# Fitting an antibody to a fibronectin type-III domain

How does an antibody grip strands and loops rich in threonine, serine and proline, with a few charges scattered among them? Such a surface offers few large greasy side chains to bury, and each polar group the binder covers must give up water. This is the problem posed by our site, on a fibronectin type-III domain-containing protein from Actinomycetota.

Target: MLVPPTKPTVALTKSRATISWQFPVGATTPSAFVIERKSGNAWVTVGEVAADKRTFATTVRALGGSAGKSVTVRVVATLGDQRAESPSTTARVPRR

Starting antibody Fv: VH: DVQLKQSGPGLVQPSQSLSITCTVSGFSLTTSNIHWVRQSPGKGLEWLGVINYLGIAQYNAAFISRLTISKDNSKSQVFFKMNSLQANDTGIYYCGRNAVYNPIGYWGQGTSVTVSS VL: DIQMTQTTSSLSASLGDRVTISCRASQDVKKYLNWYQQKPDGTVKLLIYYANNLQSGVPSRFSGSGSGTDYSLTISNLEQEDIATYFCQQYHLDPETFGGGTKLEIK

All structures and binding changes here are computed by a model, not measured. HC and LC mark the antibody's heavy and light chains, and unmarked residues belong to the target. Numbering is sequential along each chain. Each variant is compared with the parent, the best design so far.

## LC Asp94Asn

Is the LC Asp94Asn variant predicted to be a stronger binder?

Result: No, weaker. LC Asp94, in CDR-L3, forms a salt bridge with Lys7. Asparagine has a similar shape but no charge, a likely reason for the loss, though the variant cannot be placed reliably on the target.

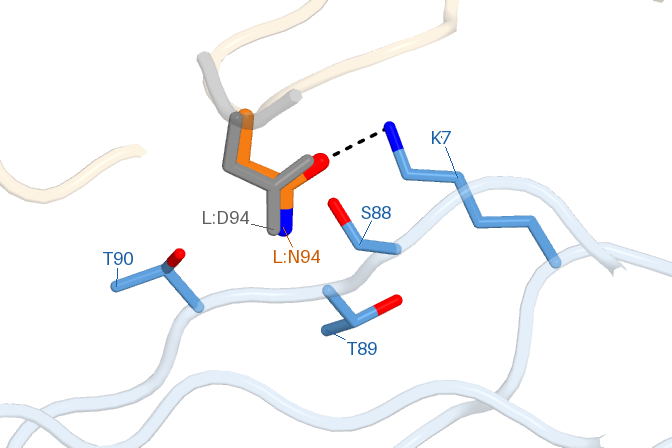
LC Asp94Asn near Lys7 and Thr89, with the old side chain gray, the new one orange and target residues blue. Dashes in these pictures mark polar contacts in a single prediction; a bond that most other predictions lack is treated as absent in the text.

## HC Asn33Arg/Leu54Met

With HC Asn33Arg/Leu54Met, would the modelled binder hold on more firmly?

Result: No, less firmly. HC Asn33 only grazes Gln22, as HC Leu54 does Ser20 and Thr55. Both replacements are longer, but the variant's placement is uncertain and neither can be blamed alone.

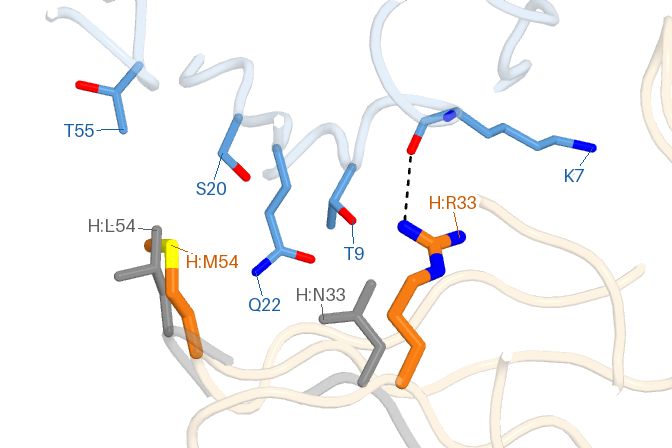
HC Asn33Arg/Leu54Met near Ser20, Gln22 and Thr55.

## LC Tyr91His

Does LC Tyr91His hurt or help predicted binding?

Result: It hurts. LC Tyr91 rests against Pro87 and hydrogen-bonds to Lys7 through its backbone. Histidine's smaller, more polar ring may cover proline less well, but no dependable complex emerges to confirm this.

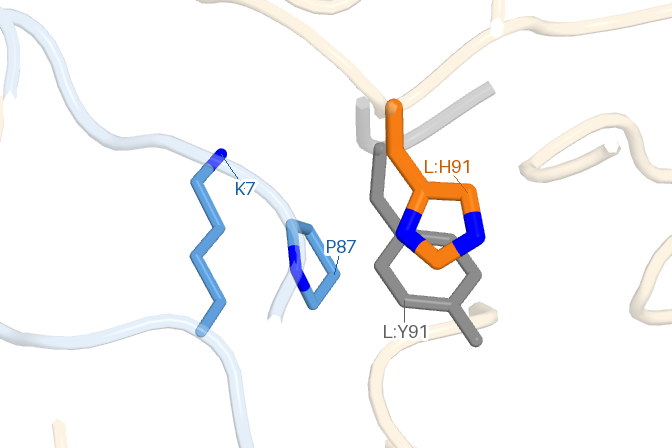
LC Tyr91His near Lys7 and Pro87.

## HC Tyr101Arg

Is modelled complex formation favoured or disfavoured by HC Tyr101Arg?

Result: Disfavoured. HC Tyr101, in CDR-H3, lies against Val3, Pro4 and Pro24. A charged side chain probably suits this nonpolar patch poorly, although where the variant sits is unclear.

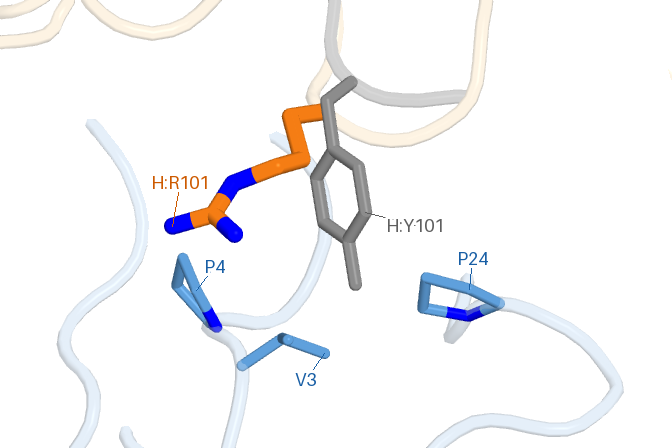
HC Tyr101Arg near Val3, Pro4 and Pro24.

## HC Asn52Tyr/Tyr101Arg

Weaker or stronger in the prediction: the binder with HC Asn52Tyr/Tyr101Arg?

Result: Weaker, again without a trustworthy structure. In the parent, HC Asn52 contacts Thr9 and hydrogen-bonds to Ser20. The arginine already loses on its own, so we learn only that the bulky tyrosine does not rescue it.

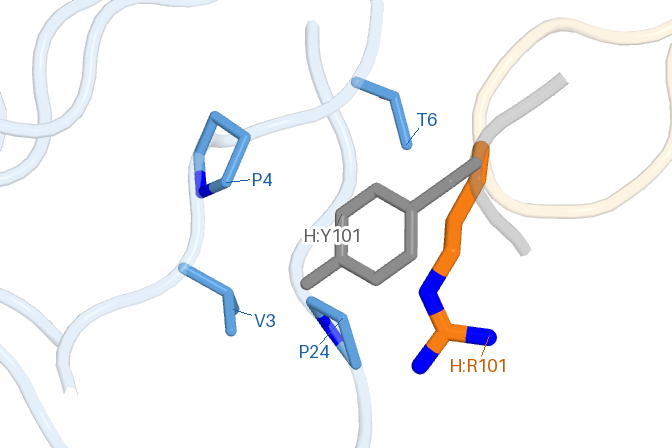
HC Tyr101Arg near Val3, Pro4 and Pro24.

## LC Tyr91Thr

Is the LC Tyr91Thr variant expected to bind more strongly?

Result: No, more weakly. Short, branched threonine lacks the flat face that tyrosine offers Pro87. That is a plausible cause, but the modelled arrangement is too uncertain to check.

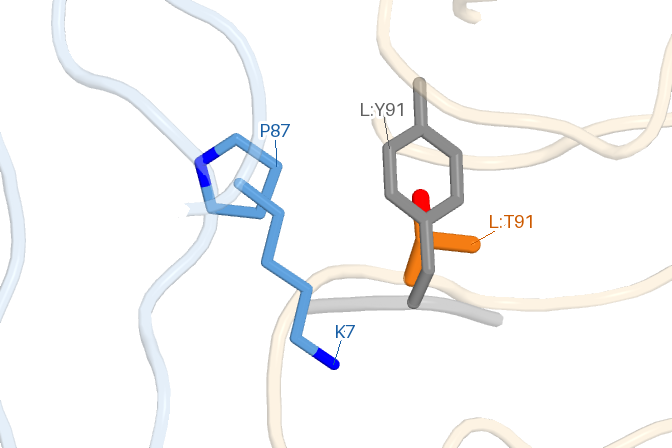
LC Tyr91Thr near Lys7 and Pro87.

## LC His92Asn

Would LC His92Asn give a firmer predicted hold?

Result: Yes, firmer, and this variant becomes the parent. Both residues make a backbone-to-backbone hydrogen bond with Ser88. The one new contact brings LC Lys30 near the like-charged Arg74, which hardly explains a gain. A smaller side chain may simply fit better.

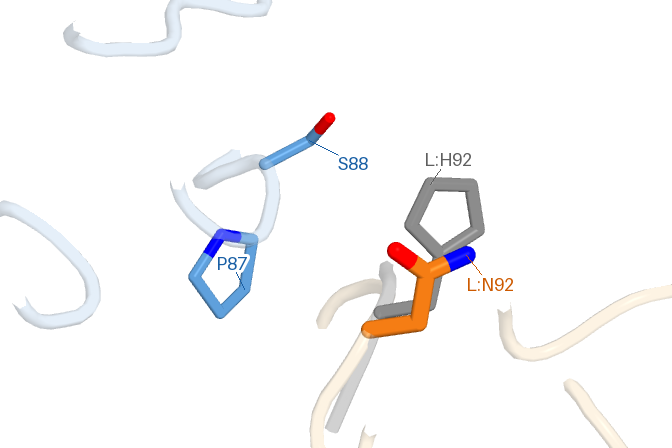
LC His92Asn near Pro87 and Ser88.

## HC Gln58Asn

Is HC Gln58Asn predicted to hurt or help binding?

Result: It helps greatly and is carried forward. One methylene shorter, this CDR-H2 amide keeps its contact with Thr9 and its hydrogen bond to the Val10 backbone, and also meets Thr89. HC Ile64 now touches Arg92 and LC Asp94 touches Thr90, although HC Thr31 loses its backbone hydrogen bond to Gln22. The shorter reach may let the antibody settle closer to these strands.

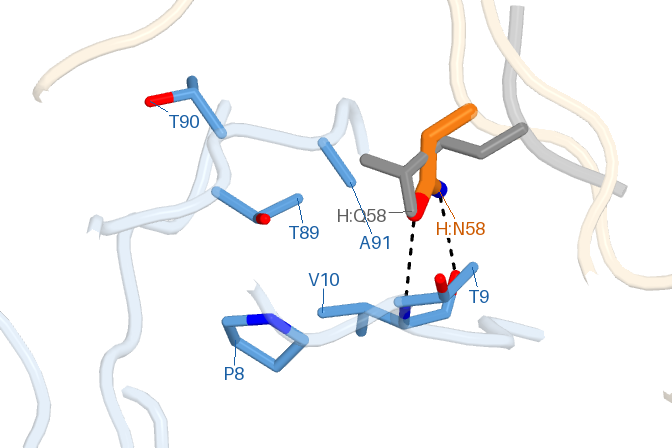
HC Gln58Asn near Thr9, Val10 and Thr89.

## LC Leu93Ser

Does LC Leu93Ser favour or disfavour the computed complex?

Result: It favours it, and joins the parent. Either residue only brushes Ser88, so the effect may be indirect, with a small polar side chain suiting the loop better. HC Thr31 regains its bond to Gln22 and HC Asn102 meets Thr6, while HC Ile64 leaves Arg92.

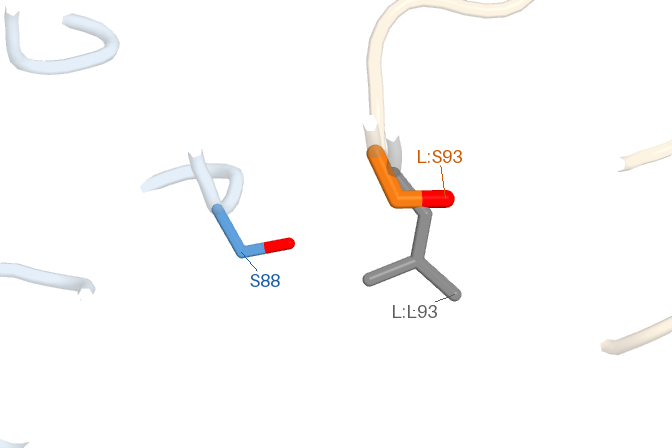
LC Leu93Ser near Ser88.

## LC Tyr32Gln

Weaker or stronger, as modelled: the binder with LC Tyr32Gln?

Result: Weaker. Glutamine preserves this CDR-L1 position's hydrogen bond to the Glu85 backbone and its contact with Pro87, but no longer covers Ser86. The bond from HC Thr31 to Gln22 also goes. Tyrosine's broad ring seems to matter beyond hydrogen bonding.

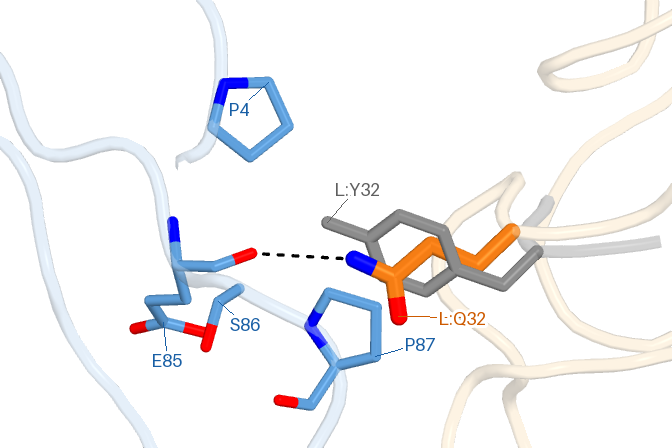
LC Tyr32Gln near Glu85, Ser86 and Pro87.

## LC Ser93Gly

Is the LC Ser93Gly variant a stronger binder in the model?

Result: No, weaker. Glycine still skims Ser88, and now Lys7, while HC Asn102 loses Thr6. These small shifts explain little, but glycine's flexibility may loosen a loop that makes important contacts on either side.

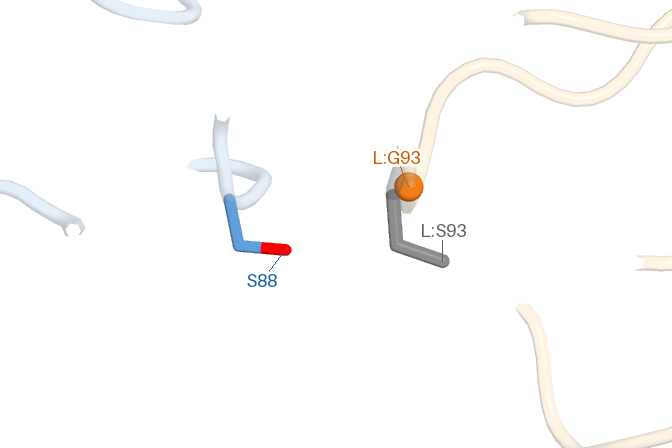
LC Ser93Gly near Ser88.

## LC Tyr91Trp

With LC Tyr91Trp, is the binder expected to grip more firmly?

Result: No, less firmly. Tryptophan still lies against Pro87, and HC Tyr101 gains a hydrogen bond to the Pro4 backbone, but HC Asn102 leaves Thr6. With histidine and threonine also losing, tyrosine's particular size and shape appear to suit this spot.

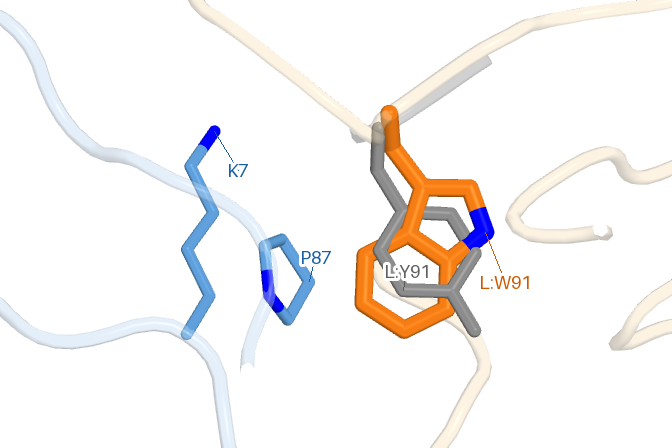
LC Tyr91Trp near Lys7 and Pro87.

## LC Asn92Ser

Does LC Asn92Ser hurt or help computed binding?

Result: Neither, and the parent keeps asparagine. The backbone-to-backbone bond with Ser88 survives. A second hydrogen bond to Ser88 disappears, as do the contacts of HC Thr31 with Gln22 and HC Asn102 with Thr6, at little apparent cost. This position seems to work mainly through its backbone.

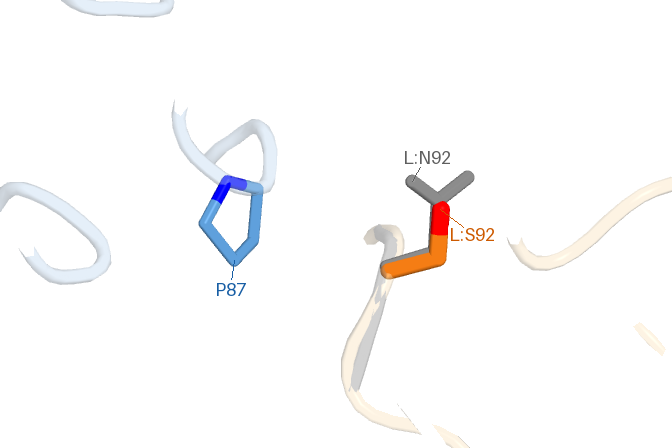
LC Asn92Ser near Pro87.

## LC Asp94Asn

In the current parent, is predicted complex formation favoured or disfavoured by LC Asp94Asn?

Result: Strongly disfavoured. The salt bridge with Lys7 becomes a plain hydrogen bond. Contact with Thr89 remains, but both the packing against Thr90 and the bond to its backbone vanish. Extra contact between LC Glu96 and Lys7 does not compensate. Two losses in different backgrounds suggest that the negative charge matters.

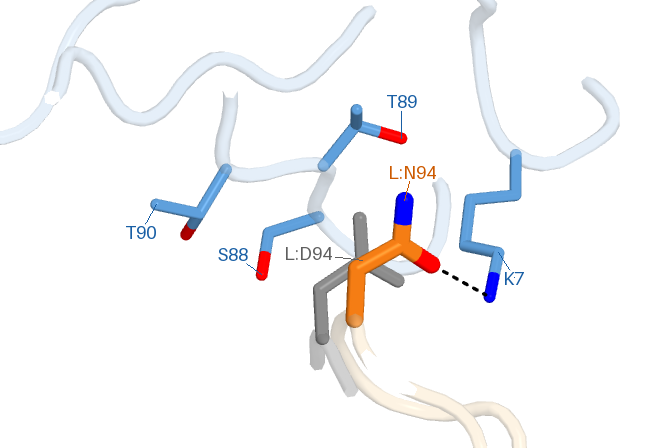
LC Asp94Asn near Lys7, Thr89 and Thr90.

## HC Asn58Thr/Tyr101Glu

Weaker or stronger, by prediction: the binder with HC Asn58Thr/Tyr101Glu?

Result: Much weaker. Threonine loses the bond to the Val10 backbone and only grazes Thr9, Thr89 and Thr90. Glutamate contacts Pro24, whereas the parent's tyrosine lightly touches Val3 and Pro4. HC Asn52 switches its hydrogen bond from Ser20 to Thr9, and HC Tyr53 loses its bond to the Trp21 backbone. Either replacement, or both, could be responsible.

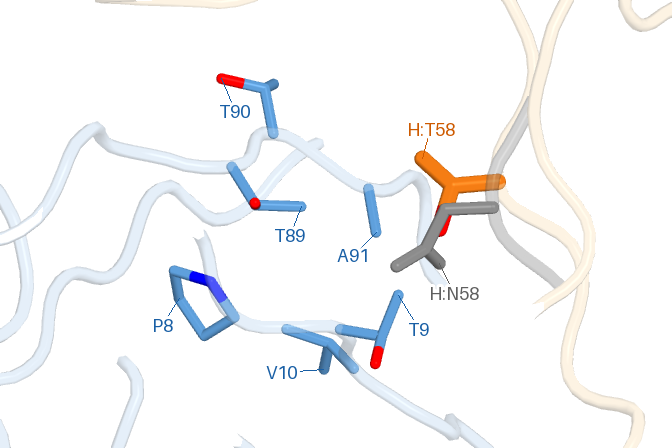
HC Asn58Thr near Thr9, Val10 and Thr89.

## HC Leu54Ser/LC Ser93Leu

Is the HC Leu54Ser/LC Ser93Leu variant predicted to bind more strongly?

Result: No, more weakly. HC Ser54 gives up leucine's faint contacts with Ser20 and Thr55, while LC Leu93 brushes Lys38, Thr72 and Ser88. Despite new packing on Gln22 and Arg92, the heavy chain loses hydrogen bonds to Ser20, Trp21 and Gln22. Leucine fared worse than serine at LC 93 earlier, so the share due to HC Ser54 is unknown.

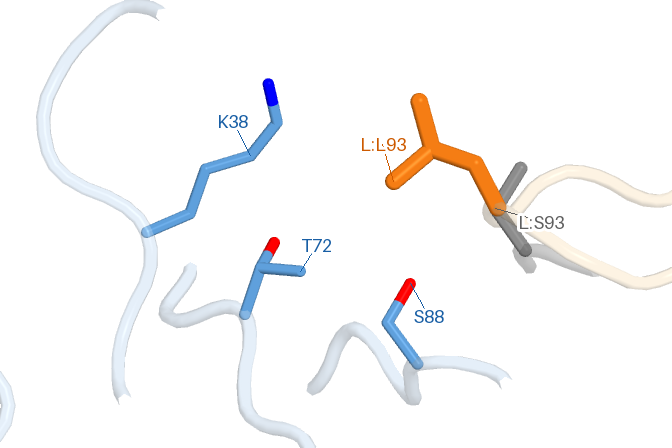
LC Ser93Leu near Lys38, Thr72 and Ser88.

## HC Asn58Gln

Would the modelled hold be firmer with HC Asn58Gln?

Result: No, less firm. Glutamine bonds to the backbones of both Val10 and Thr90, yet no longer packs against Thr9, and HC Asn102 loses Thr6. Close fit appears to count for more than an extra hydrogen bond.

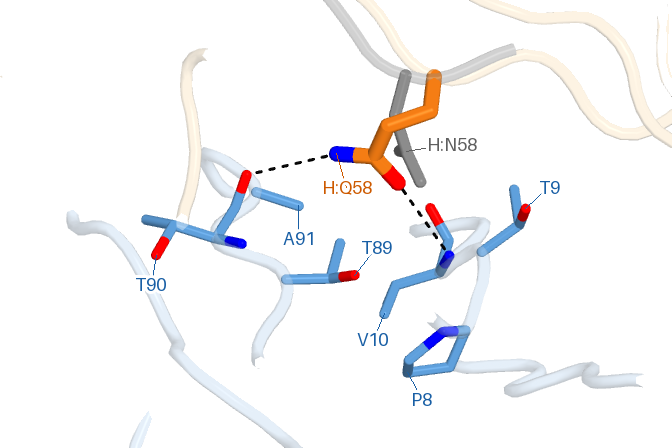
HC Asn58Gln near Thr9, Val10 and Thr90.

## HC Thr31Ser/Asn52Ser

Does HC Thr31Ser/Asn52Ser hurt or help predicted binding?

Result: It helps, and both replacements are kept. HC Ser31 retains the backbone bond to Gln22, and HC Ser52 stays against Thr9 but gives up the bond to Ser20. HC Ile56 adds contact with Val10, and HC Ile64 returns to Arg92. Smaller side chains may allow a closer approach, though their contributions cannot be separated.

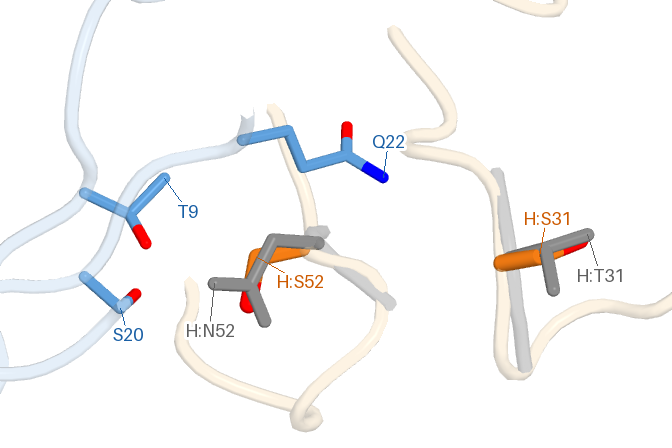
HC Thr31Ser/Asn52Ser near Thr9, Ser20 and Gln22.

## What this target asks of a binder

The best design carries HC Thr31Ser/Asn52Ser/Gln58Asn and LC His92Asn/Leu93Ser. Its interface is modelled with confidence, and its predicted binding is far better than that of the starting antibody.

Final design: VH: DVQLKQSGPGLVQPSQSLSITCTVSGFSLTSSNIHWVRQSPGKGLEWLGVISYLGIANYNAAFISRLTISKDNSKSQVFFKMNSLQANDTGIYYCGRNAVYNPIGYWGQGTSVTVSS VL: DIQMTQTTSSLSASLGDRVTISCRASQDVKKYLNWYQQKPDGTVKLLIYYANNLQSGVPSRFSGSGSGTDYSLTISNLEQEDIATYFCQQYNSDPETFGGGTKLEIK

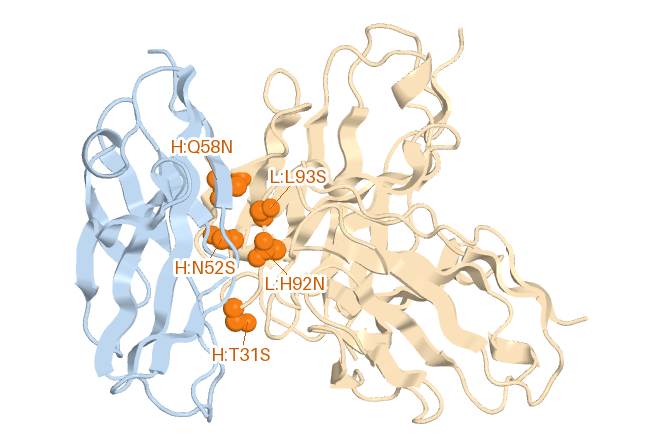
The whole final complex, with the target pale blue, the binder pale orange and side chains that differ from the start as orange spheres.

The predictions favour acidic partners for Lys7: aspartate at LC 94, joined by LC Glu96, which was never varied. They favour tyrosines at LC 32 and LC 91 against Pro87, and retaining HC Tyr101 beside Val3.

Elsewhere they favour compact polar residues. Asparagine at HC 58 both packs on Thr9 and bonds to the Val10 backbone. Asparagine or serine at LC 92 pairs backbones with Ser88, with serine next door at LC 93. Serines at HC 31 and HC 52 are supported as a pair. HC Tyr53 against Trp21 and Gln22, and HC Ile56 across Thr9 to Ala11, also carry the interface but remain untested.

The predictions argue against neutralising LC Asp94, replacing the two light-chain tyrosines, putting arginine at HC 101, lengthening HC Asn58, or placing leucine or glycine at LC 93.